Design review of an antibody Fv against a Trichomonas vaginalis thioredoxin family protein

Target, a thioredoxin family protein from Trichomonas vaginalis: MKEDPAVKTFKGTFEELKALVQQSHKLFVVDFFANWAIPSKRLLPHLSEIAKEHPDVEVIRIDIDKNEDISDHYQIVSVPHIKLLKSVTNNDFMEVAFVNGCQPDAIRSKIAQFN

Starting Fv, with heavy (HC) and light (LC) chains each numbered sequentially: VH: EVKLEESGGGLVQPGGSMKLSCAASGFPDGIKQADWVRQSPEKGLEWVAEIVRLGRRIAIHYAESVKGRFTVSRDDSKSSVYLQMNSLRAEDTGIYYCSGENQQYWGQGTLVTVSA VL: QVVLTQSPGIMSASPGEKVTITCSASSSVDEVYWFQQKPGTSPKLWIYSTDYLASGVPARFRGSGSGTSYSLTISRMEAEDAATYYCQQVSPTYKTFGGGTKLEIK

All structures and binding effects described here were predicted by computation, not measured in a laboratory.

The first variant changed Y to P at LC position 52, which was expected to make binding neither stronger nor weaker. Proline lay against target R42 as tyrosine had, suggesting that this contact did not require an aromatic ring. The starting design remained the running best.

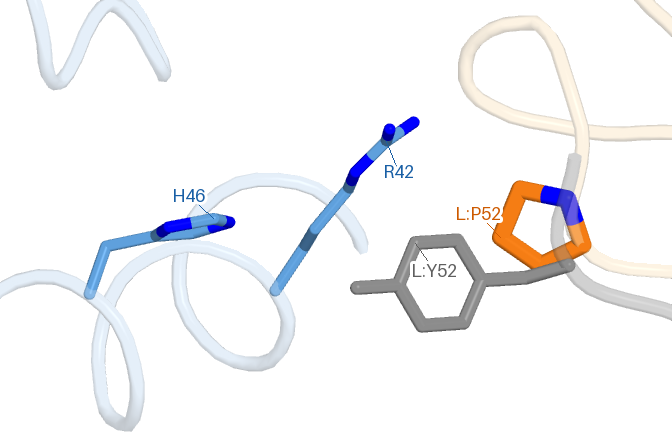
Y to P at LC position 52 near target R42 and H46, with the old side chain gray, the new one orange and target residues blue. Each close-up shows one of several predicted models, with close polar atoms joined by dashes; only those that persist from model to model count as bonds in the text.

Changing L to Y at HC position 54 raised predicted affinity over the running best. This CDR-H2 leucine had nestled among target W36, I64, V77 and V79. Tyrosine kept those hydrophobic contacts, reached target S78 and hydrogen-bonded to the V77 backbone, which may explain the gain. The edit was carried forward.

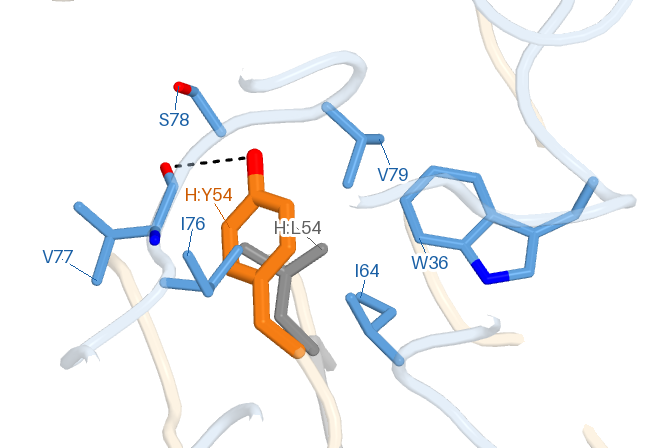
L to Y at HC position 54, with target W36, I64 and I76 through V79.

The variant with R to D at HC position 53 was modelled as a far worse binder than the running best and was dropped. Arginine had only grazed target W36 and D65. Aspartate might be repelled by D65, but the variant could not be placed reliably on the target, so the cause stayed uncertain.

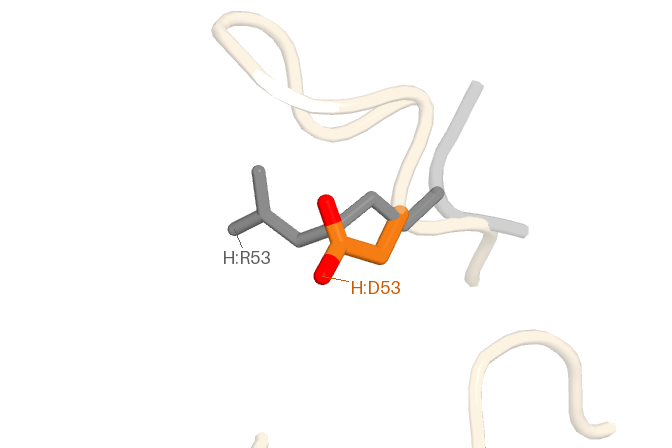
R to D at HC position 53.

With E to Q at HC position 101 and D to E at LC position 30, the binder was predicted to match the running best. Glutamine rested on target W36 as glutamate had, and neither acid at LC position 30 made a lasting contact. Neither edit was kept.

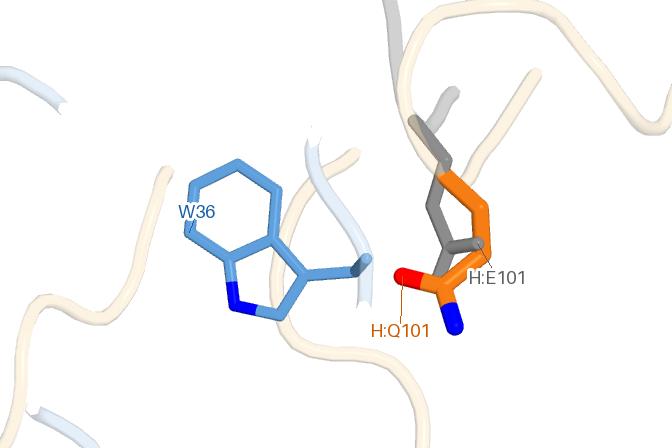
E to Q at HC position 101, with target W36.

Changing Y to S at LC position 52 left the binder holding about as tightly in the model. Serine gave up tyrosine's packing and hydrogen bond with target R42, so these apparently contributed little. Tyrosine stayed.

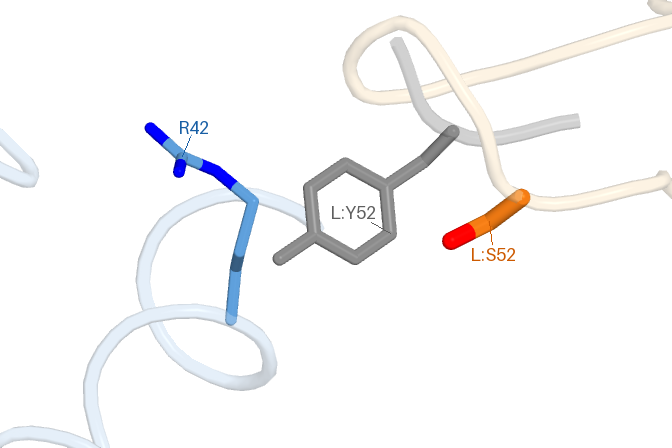
Y to S at LC position 52, with target R42.

The variant with E to Q at HC position 101 and N to T at HC position 102 was predicted to be affinity-enhancing. In CDR-H3, Q101 stayed on target W36. Threonine kept asparagine's hydrogen bond to the target I38 backbone but shifted its packing from I38 to W36 and A37, while HC Q104 gained a hydrogen bond to the W36 backbone. Threonine's methyl group may suit this nonpolar patch, although that edit was not tested alone. Both edits entered the running best.

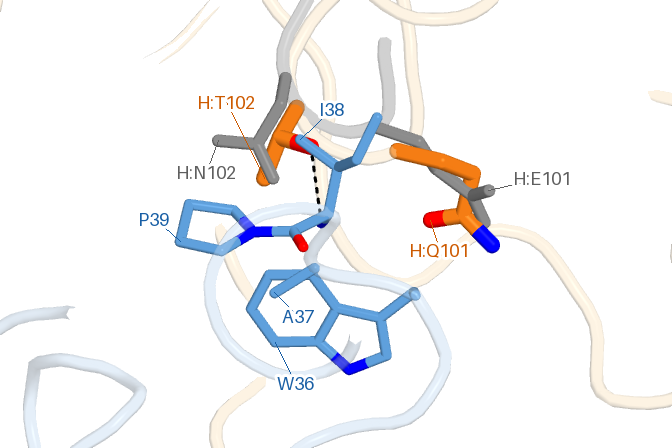
N to T at HC position 102 and E to Q at HC position 101, with target W36 through P39.

Changing K to D at HC position 32 and Q to W at HC position 33 was expected to weaken binding. Both CDR-H1 positions still touched target W36, but an acid now sat near target D65, where lysine had offered the opposite charge. Despite new contacts elsewhere, HC V52 left W36, and HC R56 and T102 lost hydrogen bonds to the target backbone. Repulsion, tryptophan's bulk or both could be responsible. The pair was discarded.

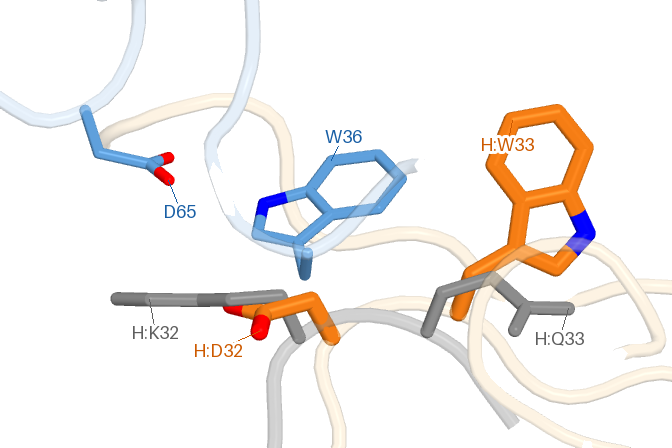
K to D at HC position 32 and Q to W at HC position 33, with target W36 and D65.

Relative to the running best, K to L at HC position 32 with R to N at HC position 56 lowered computed affinity. Leucine kept contact with target W36 but lost D65. Arginine had formed salt bridges with target E68 and D72, whereas asparagine only hydrogen-bonded to E68. Removing two positive charges beside this acidic surface was a plausible cause, and neither edit was retained.

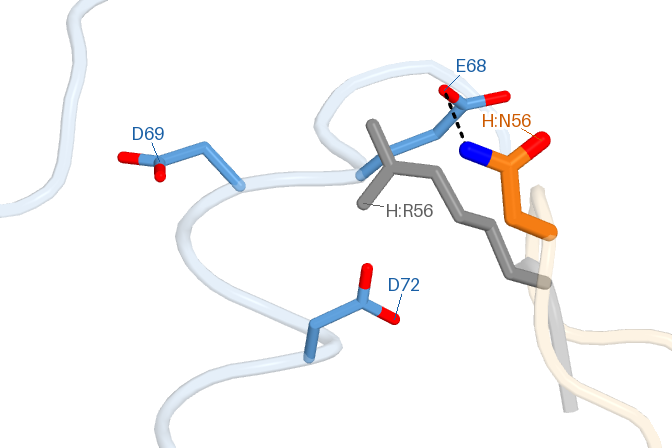
R to N at HC position 56, with target E68, D69 and D72.

The variant with R to N at HC position 57 and Q to K at HC position 104 was predicted to be a worse binder than the running best. Asparagine traded arginine's contact with target Q75 for a hydrogen bond to the I76 backbone. Lysine lost glutamine's hold on target I38 and the W36 backbone. Either loss could have mattered, and the running best stood.

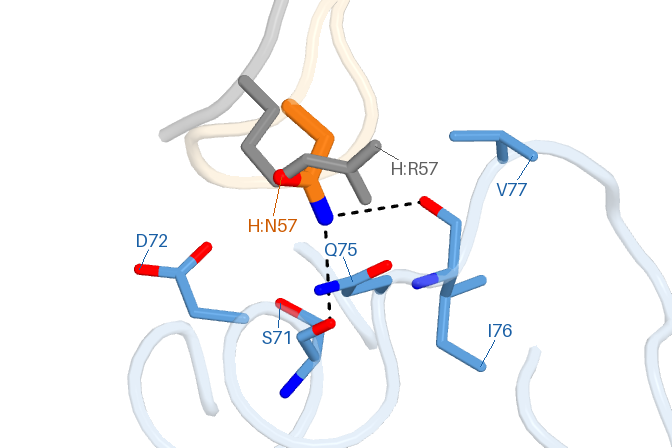
R to N at HC position 57, with target S71, D72, Q75 and I76.

With R to K at HC position 53, Y to L at HC position 54 and Y to F at LC position 52, the binder outperformed the running best in the predictions. HC K53 remained peripheral, and the restored leucine kept the main hydrophobic contacts without tyrosine's backbone hydrogen bond. LC Y52 had touched target R42 and hydrogen-bonded to H46, while phenylalanine lay against R42, H46 and C102. HC R57 gained hydrogen bonds to target S71 and a salt bridge with D72, though HC R56 and T102 lost some contacts. No single edit could be credited, and all three were carried forward.

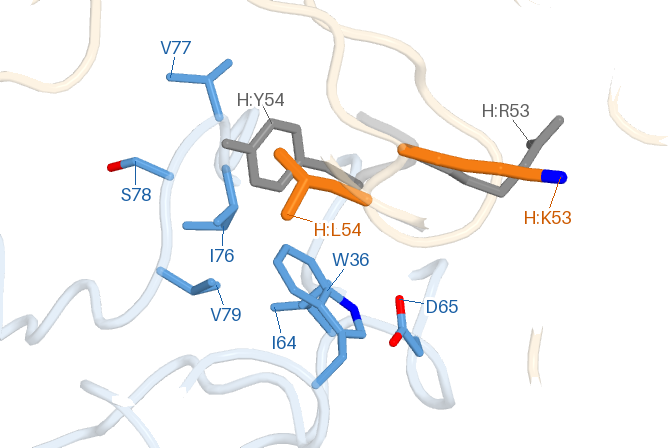
Y to L at HC position 54 and R to K at HC position 53, with target W36, I64, D65, V77 and V79.

Changing K back to R at HC position 53 left modelled binding about as tight. Both residues merely brushed target W36 and D65, consistent with either positive side chain serving here. Lysine stayed in the running best.

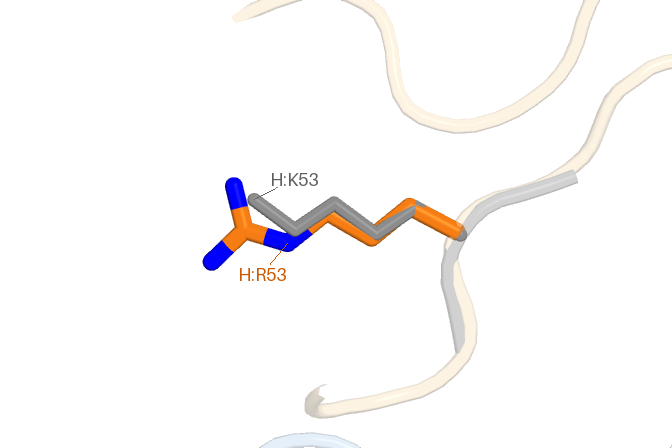
K to R at HC position 53.

The variant with D to E at LC position 30 was computed to be affinity-preserving. The longer acid touched target N100 instead of Q103, apparently an even exchange, and was not adopted.

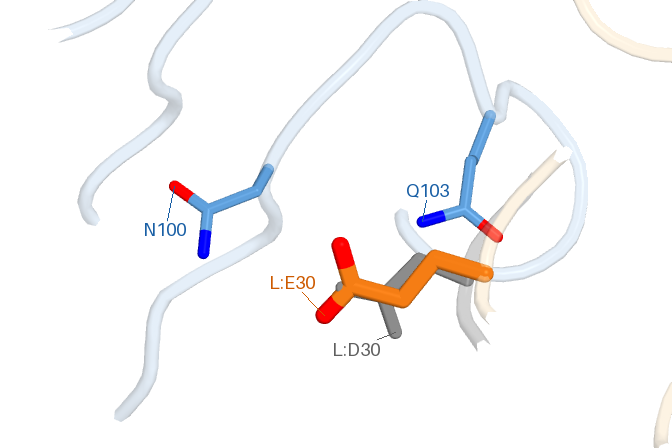
D to E at LC position 30, with target N100 and Q103.

Combining K to R at HC position 53 with D to S at LC position 51 was expected to strengthen binding. Since the HC edit alone had been neutral, the gain probably depended on the serine, alone or in combination. The contacts did not explain it: HC position 53 stayed marginal, and neither residue at LC position 51 engaged the target steadily. Both edits were kept.

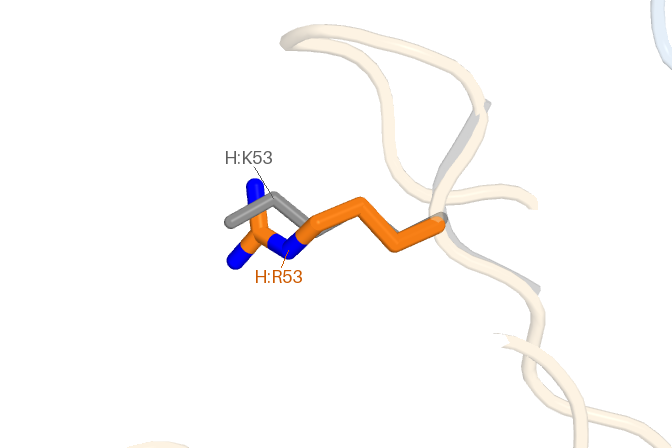
K to R at HC position 53.

Against that running best, R to Q at HC position 57 sharply lowered predicted affinity. Arginine had formed a salt bridge with target D72, lain along Q75, and hydrogen-bonded to the S71 side chain and the S71 and I76 backbones. Glutamine only touched target V77, and likely lacked the reach and charge to sustain that network. Arginine was retained.

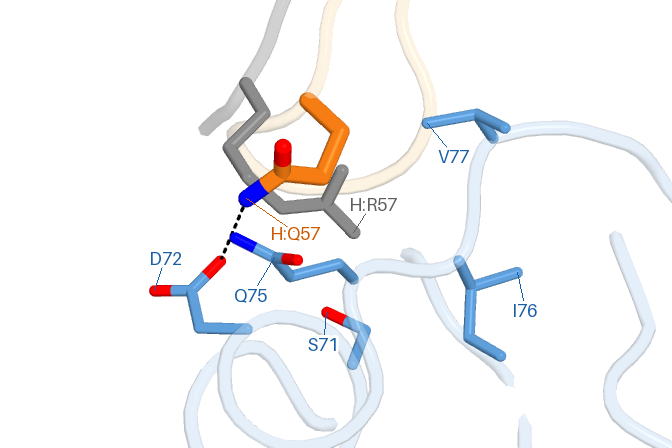
R to Q at HC position 57, with target S71, D72, Q75, I76 and V77.

With D to E at LC position 30 and F to Y at LC position 52, the binder was predicted to match the running best. Either acid only skimmed target N100 and Q103. Tyrosine kept phenylalanine's contacts and added a hydrogen bond to target H46, and HC T102 regained its bond to the target I38 backbone, with no evident net benefit. Neither edit was kept.

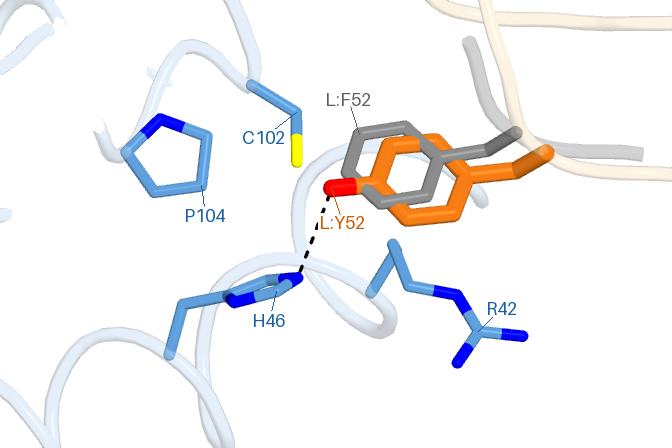
F to Y at LC position 52, with target R42, H46 and C102.

The best design overall was predicted to bind far better than the start, with a confidently modelled interface. Its net edits were E to Q at HC position 101, N to T at HC position 102, D to S at LC position 51 and Y to F at LC position 52.

Final Fv: VH: EVKLEESGGGLVQPGGSMKLSCAASGFPDGIKQADWVRQSPEKGLEWVAEIVRLGRRIAIHYAESVKGRFTVSRDDSKSSVYLQMNSLRAEDTGIYYCSGQTQQYWGQGTLVTVSA VL: QVVLTQSPGIMSASPGEKVTITCSASSSVDEVYWFQQKPGTSPKLWIYSTSFLASGVPARFRGSGSGTSYSLTISRMEAEDAATYYCQQVSPTYKTFGGGTKLEIK

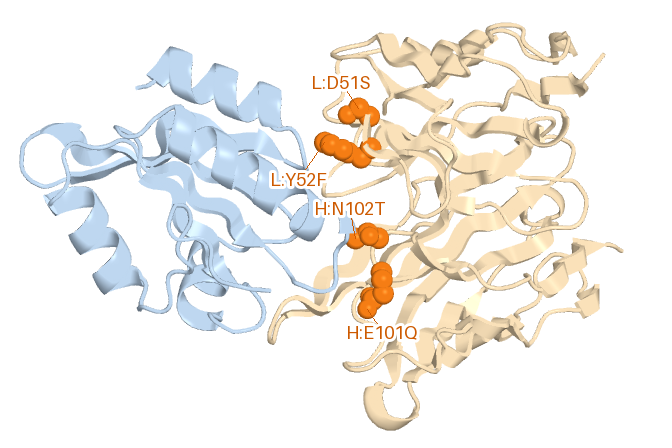
The final complex, with the target pale blue, the binder pale orange and side chains that differ from the start as orange spheres.

Overall, the predictions favored a binder that surrounded target W36 and presented positive charge to target D65, E68 and D72. HC K32, Q33, V52, L54 and Q101 enclosed W36. HC position 54 suited a large hydrophobic side chain: tyrosine beat leucine as a single edit, though leucine returned in an improved combination. The clearest preference was for arginine at HC position 57, alongside HC R56 bridging the target acids and either arginine or lysine at HC position 53.

Around target A37 to P39, the predictions favored the uncharged HC T102 and Q104, together with neighboring HC Q101. On the LC, serine appeared preferable to aspartate at position 51, while positions 30 and 52 tolerated the residues tried. The changes to avoid were an acid at HC position 53 and loss of HC R57. Removing the positive charge at HC position 32 or 56, or introducing HC W33 or K104, also looked unfavorable, though each was seen only in a paired edit.